Biochemist: The target is a Complex 1 LYR protein domain-containing protein from Yarrowia: MFFARHASTLKSNKSLEHFVQAAAARQLWRDICKAAYTTPPTTRNELITYARTEFDRRKNESDILKIRYYISTGTKEFQTIAKNMGISL

The starting antibody Fv, numbered sequentially along each chain, is: VH: EVQLVESGGGLVQPGGSLRLSCAASGYTLSNSLINWVRQAPGKGLEWVGWIDTDDGKPTYAADFKRRFTFSLDTSKSTAYLQMNSLRAEDTAVYYCAKLLVILKSDADKNQVWGQGTLVTVSS VL: DIQMTQSPSSLSASVGDRVTITCSASQDVSIYLNWYQQKPGKAPKVLIYFGEDLGSGVPSRFSGSGSGTDFTLTISSLQPEDFATYYCQQLLSTPLTFGQGTKVEIK

Predicted structure:
Amino acid sequence: MFFARHASTLKSNKSLEHFVQAAAARQLWRDICKAAYTTPPTTRNELITYARTEFDRRKNESDILKIRYYISTGTKEFQTIAKNMGISL
Amino acid sequence: EVQLVESGGGLVQPGGSLRLSCAASGYTLSNSLINWVRQAPGKGLEWVGWIDTDDGKPTYAADFKRRFTFSLDTSKSTAYLQMNSLRAEDTAVYYCAKLLVILKSDADKNQVWGQGTLVTVSS
Amino acid sequence: DIQMTQSPSSLSASVGDRVTITCSASQDVSIYLNWYQQKPGKAPKVLIYFGEDLGSGVPSRFSGSGSGTDFTLTISSLQPEDFATYYCQQLLSTPLTFGQGTKVEIK
Repeated sequence: MFFARHASTLKSNKSLEHFVQAAAARQLWRDICKAAYTTPPTTRNELITYARTEFDRRKNESDILKIRYYISTGTKEFQTIAKNMGISL
Repeated sequence: EVQLVESGGGLVQPGGSLRLSCAASGYTLSNSLINWVRQAPGKGLEWVGWIDTDDGKPTYAADFKRRFTFSLDTSKSTAYLQMNSLRAEDTAVYYCAKLLVILKSDADKNQVWGQGTLVTVSS
Repeated sequence: DIQMTQSPSSLSASVGDRVTITCSASQDVSIYLNWYQQKPGKAPKVLIYFGEDLGSGVPSRFSGSGSGTDFTLTISSLQPEDFATYYCQQLLSTPLTFGQGTKVEIK
């Protein structure tokens, strides 16, 4: 069985791995939002504001090694914050 | 099975009062927000507010804050909506709903809606 | 208050059609948006939560997308049981406002 390959006519300057990492960043953002929703509104707003600020600082990054690093470290930071706040992941 | 059942709707004159009930079965009212949502005939859904079942603290949409009061009787697993100074535009089906519960195993467990109760405000 | 605007307000479609409904928020609501289906005389039923997560038991022909201010509900192949009114609702902050609804009718 094969999966349809899509990408023979890319118009972007970005690689397939850039696409994969963008999907990972989106999923990390969603995971943070879902965890924040289980907290009181004040804490929720603080978590969302912090996360949005961190994502916005890095949204224009095109270096794949930096992007991978930011997602990896952001995931670990989120896990630490959630644990310190008693949020079950 | 968790269920919510509204009751207390009926015909009332403008300026009158009515109390709606939202009876829960299949669980004790706890760790949840009981929402009230209304729908005028042929119109869309309108959030009225919620009550926190843990501390009884209500939150109202601005248009209802002065005339509507939420309360709980936890011994009867029942939430109440007291409506005062009723107007013709308050004519609607009123639902109670548990909207904000997220369970890790099943998204359908996130929401429970009652069947609704009709309030008609007419001379 | 966050205002939710749906488009279109109504549409006519045939069985098998692809249907797209949009919802715009007056402020960024992150992922905190649900989609509901409501049939006459019934309570609403959640179809999509958090912008794109399919509700349990909801057919896979329903999908949601979007984040921030612009959200889309798609029915890939309309079925007879899908003729209903659809609502979006933001859940970021109170009041938890709904869109005005989109009525999907038989052509």

Structural biologist: All structures and binding effects here are computational predictions, not experimental measurements.

Biochemist: What happens in the first step, light-chain Leu91 to Gln?

Structural biologist: Computed binding goes down sharply. The leucine rests against target Tyr37 and hydrogen-bonds to it through the backbone. The glutamine variant cannot be placed reliably, but a polar amide is probably a poor partner for that aromatic ring.

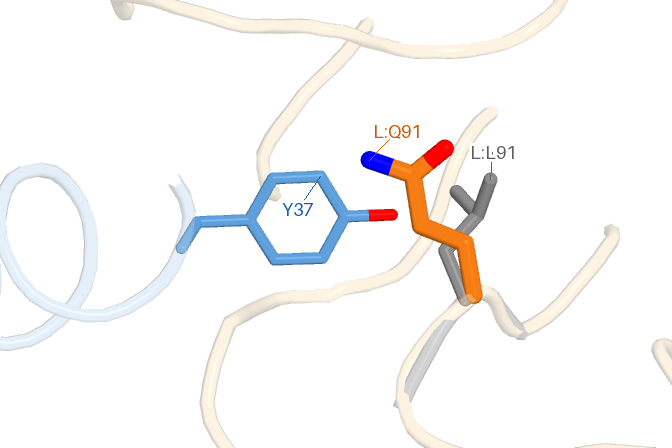
Light-chain Leu91 to Gln, overlaid on the parent pose near target Tyr37, with the old side chain gray, the new one orange and the target blue. These views use one predicted model apiece and draw its polar contacts as dashes; a bond that most other predictions lack is treated as absent in the text.

Biochemist: And light-chain Ile31 to Leu?

Structural biologist: That is expected to reduce affinity. Isoleucine lies against target Arg30 and Cys33, and with leucine the binding arrangement is uncertain. Both are hydrophobic and equal in size, so the position of the branch may matter.

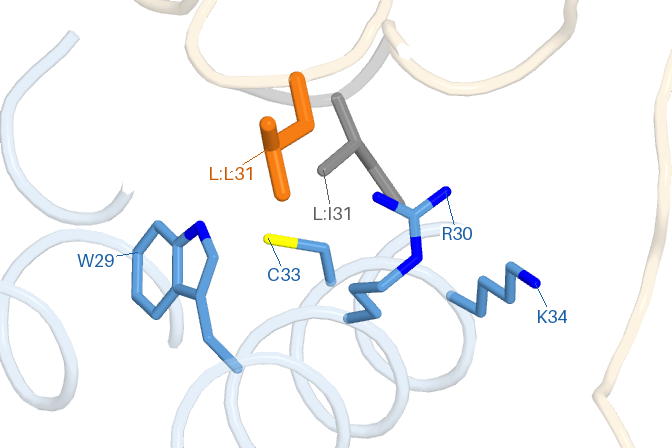
Light-chain Ile31 to Leu, with target Trp29, Arg30, Cys33 and Lys34.

Biochemist: What about heavy-chain Ile102 to Thr, with light-chain Tyr32 to Gly and Glu52 to Arg?

Structural biologist: Computed binding goes down, and no dependable pose emerges. In the parent, Ile102 has no steady contact, while Tyr32 hydrogen-bonds to the backbone of target Cys33 and nestles against target Cys33, Tyr37 and Ile48. Light-chain Glu52 forms salt bridges with target Arg26 and Arg30. Removing the ring or reversing the charge could each hurt.

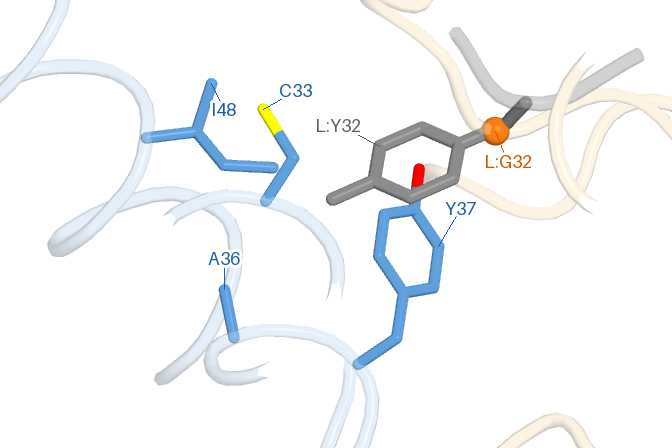
Light-chain Tyr32 to Gly, with target Cys33, Ala36, Tyr37 and Ile48.

Biochemist: How does light-chain Asp28 to Phe fare?

Structural biologist: It is expected to enhance affinity, and joins the parent sequence. A salt bridge with target Arg52 gives way to packing against target Trp29, Ile48 and Arg52, and light-chain framework Ser67 gains a hydrogen bond to that tryptophan. This patch seems to reward a broad nonpolar surface more than a charge pair.

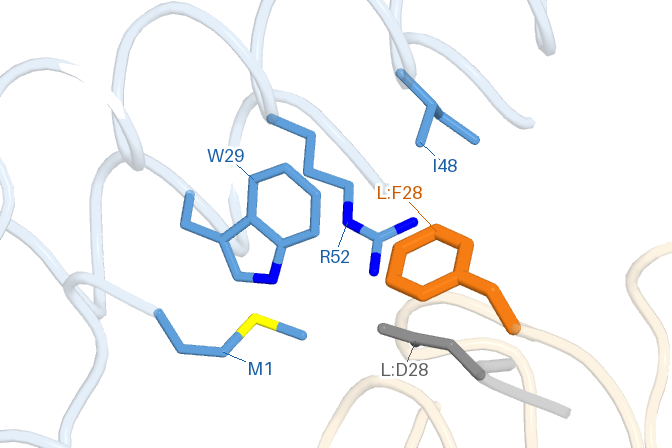
Light-chain Asp28 to Phe, with target Trp29, Ile48 and Arg52.

Biochemist: In the same loop, CDR-L1, what does light-chain Ser30 to Ile do?

Structural biologist: Computed binding goes down. Serine sits against target Ile48, whereas isoleucine only grazes target Cys33 and Ile48. Heavy-chain Leu103 picks up target Thr38, but light-chain Phe28 loses its packing, which suggests that the bulkier neighbor displaces the ring.

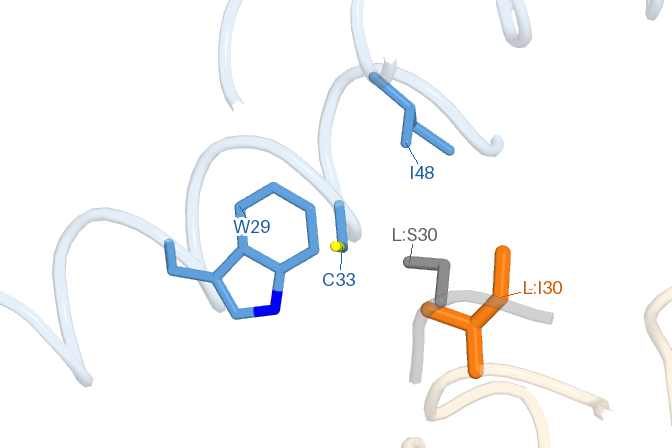
Light-chain Ser30 to Ile, with target Trp29, Cys33 and Ile48.

Biochemist: And heavy-chain Leu100 to Tyr and Ile102 to Val, plus light-chain Glu52 to Leu?

Structural biologist: Together they are expected to reduce affinity greatly. In the parent, both heavy-chain residues merely brush target Tyr37, and Ile102 also skims target Thr38. Leucine cannot keep the glutamate's salt bridges, a plausible cause, but the edits are not separated and the variant has no trustworthy pose.

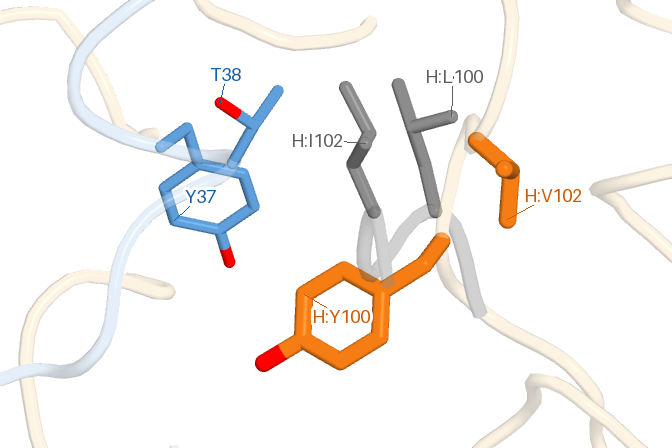
Heavy-chain Leu100 to Tyr and Ile102 to Val, overlaid on the parent pose near target Tyr37 and Thr38.

Biochemist: What comes of light-chain Leu91 to Ile?

Structural biologist: Computed binding is about unchanged, so the parent sequence keeps leucine. Isoleucine preserves the backbone hydrogen bond to target Tyr37 and adds packing that leucine lacks in this parent, while light-chain Phe28 loses touch with target Ile48. The gain and loss may cancel.

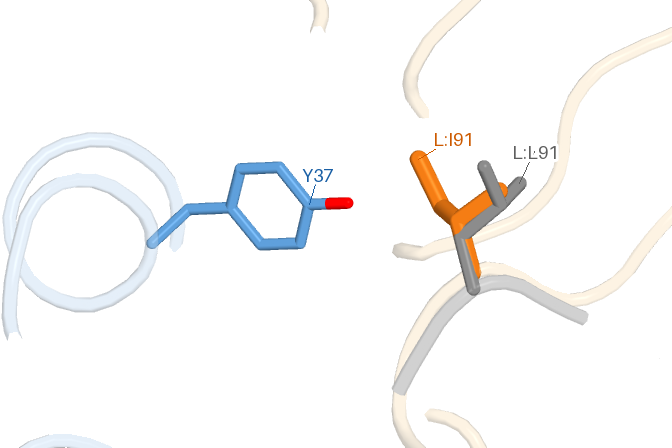
Light-chain Leu91 to Ile, with target Tyr37.

Biochemist: What about light-chain Glu52 to Gly on its own?

Structural biologist: Computed binding goes down steeply, leaving the pose unresolved. Glycine can neither pair with target Arg26 and Arg30 nor lie along the latter as glutamate does, and it may loosen CDR-L2. Because this edit comes alone, it points directly to the value of the glutamate.

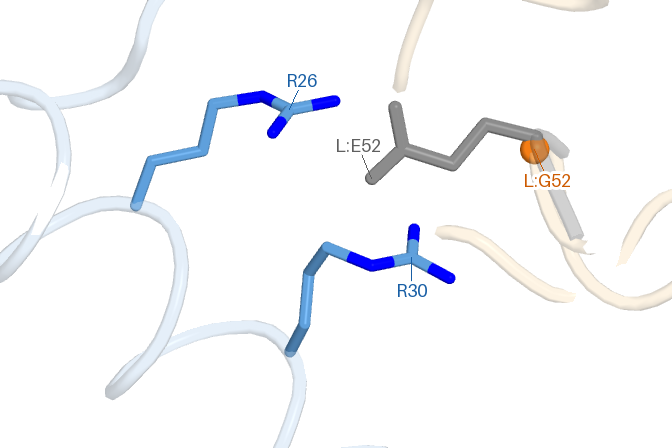
Light-chain Glu52 to Gly, overlaid on the parent pose near target Arg26 and Arg30.

Biochemist: And heavy-chain Leu100 to Met, in CDR-H3?

Structural biologist: Predicted affinity stays about level, and the edit is not kept. Flexible methionine settles against target Tyr37, which leucine hardly reaches, but the closer contact brings no evident benefit.

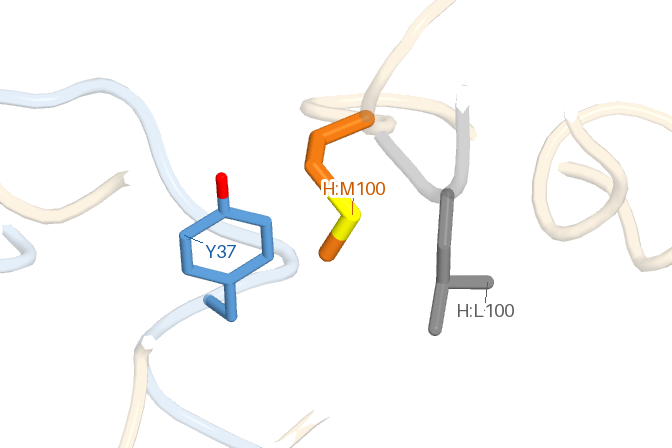
Heavy-chain Leu100 to Met, with target Tyr37.

Biochemist: How does light-chain Ser30 to Ala turn out?

Structural biologist: Computed binding goes up, and alanine enters the parent sequence. The residue's contact moves from target Ile48 to target Trp29. Light-chain Phe28 also leaves target Ile48 but keeps its other partners. A methyl group probably suits the tryptophan's surface without crowding the loop.

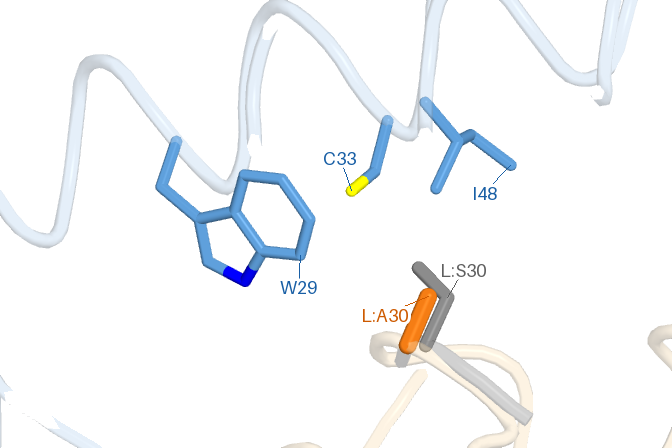
Light-chain Ser30 to Ala, with target Trp29, Cys33 and Ile48.

Biochemist: What follows from heavy-chain Val101 to Tyr, with light-chain Glu52 to Arg and Asp53 to Lys?

Structural biologist: This step is expected to reduce affinity severely. The valine has only a glancing contact with target Tyr37, but the glutamate pairs with target Arg26 and Arg30, and the aspartate with target Arg30 and Lys34. Positive charges facing that basic patch would likely be repelled. No reliable pose confirms this, and the tyrosine may contribute.

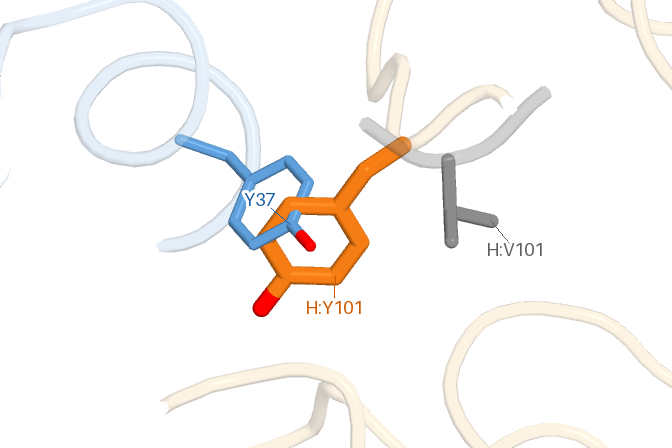
Heavy-chain Val101 to Tyr, overlaid on the parent pose near target Tyr37.

Biochemist: And heavy-chain Asn31 to Ser, with light-chain Phe28 to Asp and Tyr32 to Phe?

Structural biologist: Computed binding goes down. Heavy-chain position 31 has no stable contact either way. Light-chain Asp28 recovers its salt bridge with target Arg52 at the expense of the ring's packing, and light-chain Phe32 packs as tyrosine does but lacks the hydroxyl for bonding to target Cys33. The earlier result at position 28 makes that reversal a suspect, so the hydroxyl's own worth stays unclear.

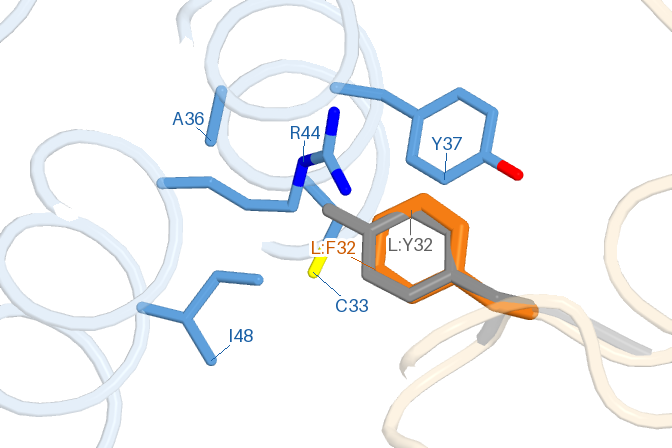
Light-chain Tyr32 to Phe, with target Cys33, Tyr37 and Ile48.

Biochemist: What does light-chain Tyr32 to Ser do alone?

Structural biologist: It is expected to reduce affinity. Serine touches and hydrogen-bonds to target Tyr37, and heavy-chain Trp50 gains contact with target Pro41, but the tyrosine's links to target Cys33 and Ile48 disappear. A short side chain apparently cannot span this helical surface.

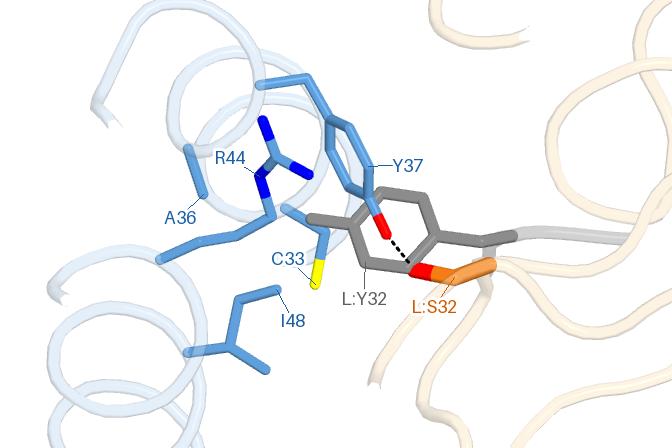
Light-chain Tyr32 to Ser, with target Cys33, Tyr37 and Ile48.

Biochemist: What about heavy-chain Asp106 to Asn and Gln111 to Glu, with light-chain Leu91 to Ile?

Structural biologist: Computed binding goes up, and all three edits pass into the parent sequence. Neither heavy-chain position contacts the target steadily, before or after. Isoleucine keeps the backbone hydrogen bond and adds packing against target Tyr37, yet alone it is neutral in an earlier parent. The contacts do not fully explain the gain, and no single edit can take the credit.

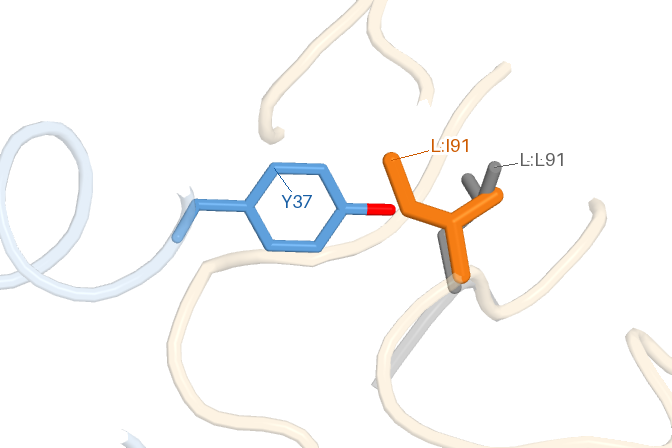
Light-chain Leu91 to Ile, beside target Tyr37.

Biochemist: And light-chain Phe28 to Gln?

Structural biologist: With glutamine, computed binding goes down. The ring leans on target Trp29 and Arg52, whereas the amide finds no lasting partner. As with aspartate, a polar group seems a poor substitute for aromatic packing.

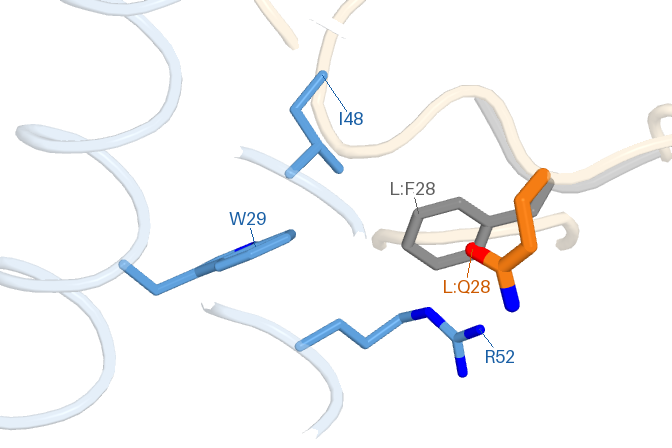
Light-chain Phe28 to Gln, with target Trp29, Ile48 and Arg52.

Biochemist: How does light-chain Ala30 to Ile fare?

Structural biologist: It is expected to reduce affinity greatly. Isoleucine keeps alanine's contact with target Trp29 and reaches target Ile48, but the pose shifts, and light-chain Phe28 and Ser67 both lose their hold on the tryptophan. Again, bulk here appears to cost the neighbors more than it adds.

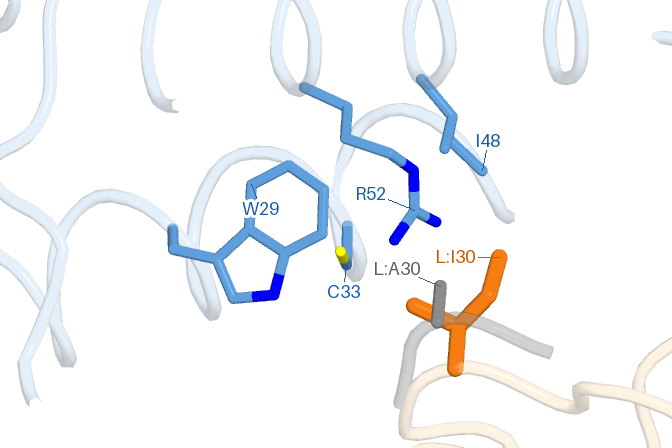
Light-chain Ala30 to Ile, with target Trp29, Cys33, Ile48 and Arg52.

Biochemist: And heavy-chain Ile102 to Ala, with light-chain Ile31 to Gln and Tyr32 to Arg?

Structural biologist: Computed binding goes down sharply, with no convincing pose. In the parent, heavy-chain Ile102 only skims target Tyr37, but light-chain Ile31 fits against target Trp29, Arg30 and Cys33, and the tyrosine spans target Cys33, Tyr37 and Ile48. Polar and charged replacements probably disrupt that packing, though their shares cannot be separated.

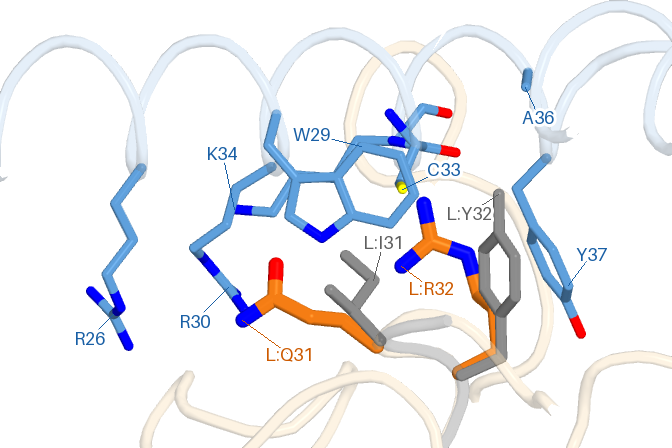
Light-chain Ile31 to Gln and Tyr32 to Arg, overlaid on the parent pose near target Trp29, Arg30, Cys33 and Tyr37.

Biochemist: Which design comes out best overall?

Structural biologist: The one with light-chain Asp28 to Phe, Ser30 to Ala and Leu91 to Ile, plus heavy-chain Asp106 to Asn and Gln111 to Glu. Its computed binding is far above the start, and its interface is predicted with confidence: VH: EVQLVESGGGLVQPGGSLRLSCAASGYTLSNSLINWVRQAPGKGLEWVGWIDTDDGKPTYAADFKRRFTFSLDTSKSTAYLQMNSLRAEDTAVYYCAKLLVILKSNADKNEVWGQGTLVTVSS VL: DIQMTQSPSSLSASVGDRVTITCSASQFVAIYLNWYQQKPGKAPKVLIYFGEDLGSGVPSRFSGSGSGTDFTLTISSLQPEDFATYYCQQILSTPLTFGQGTKVEIK

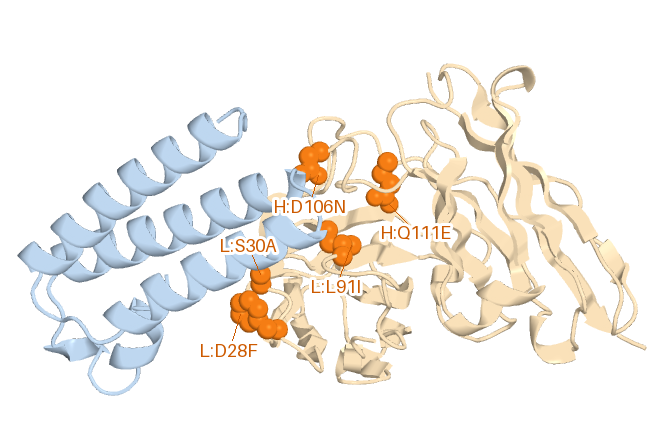
The whole final complex, with the target pale blue, the binder pale orange and the side chains that differ from the start as orange spheres.

Biochemist: So what does this target want from a binder?

Structural biologist: The predictions favor an interface carried mostly by the light chain. They prefer aromatic light-chain Phe28 against target Trp29 and Arg52, small light-chain Ala30 beside it, and beta-branched light-chain Ile31. Light-chain Tyr32 supplies the large ring reaching target Cys33, Tyr37 and Ile48. Acidic light-chain Glu52 and Asp53 match the target's Arg26, Arg30 and Lys34, with firmer evidence for the glutamate, and light-chain position 91 suits leucine or isoleucine next to target Tyr37.

Light-chain Phe50, Ser67 and Leu92 and heavy-chain Val101 add hydrogen bonds, though no step isolates their preferences. The predictions argue against bulk at light-chain position 30, polar residues at 28 or 91, a short side chain at 32, and removing or reversing the negative charge that faces the target's basic patch.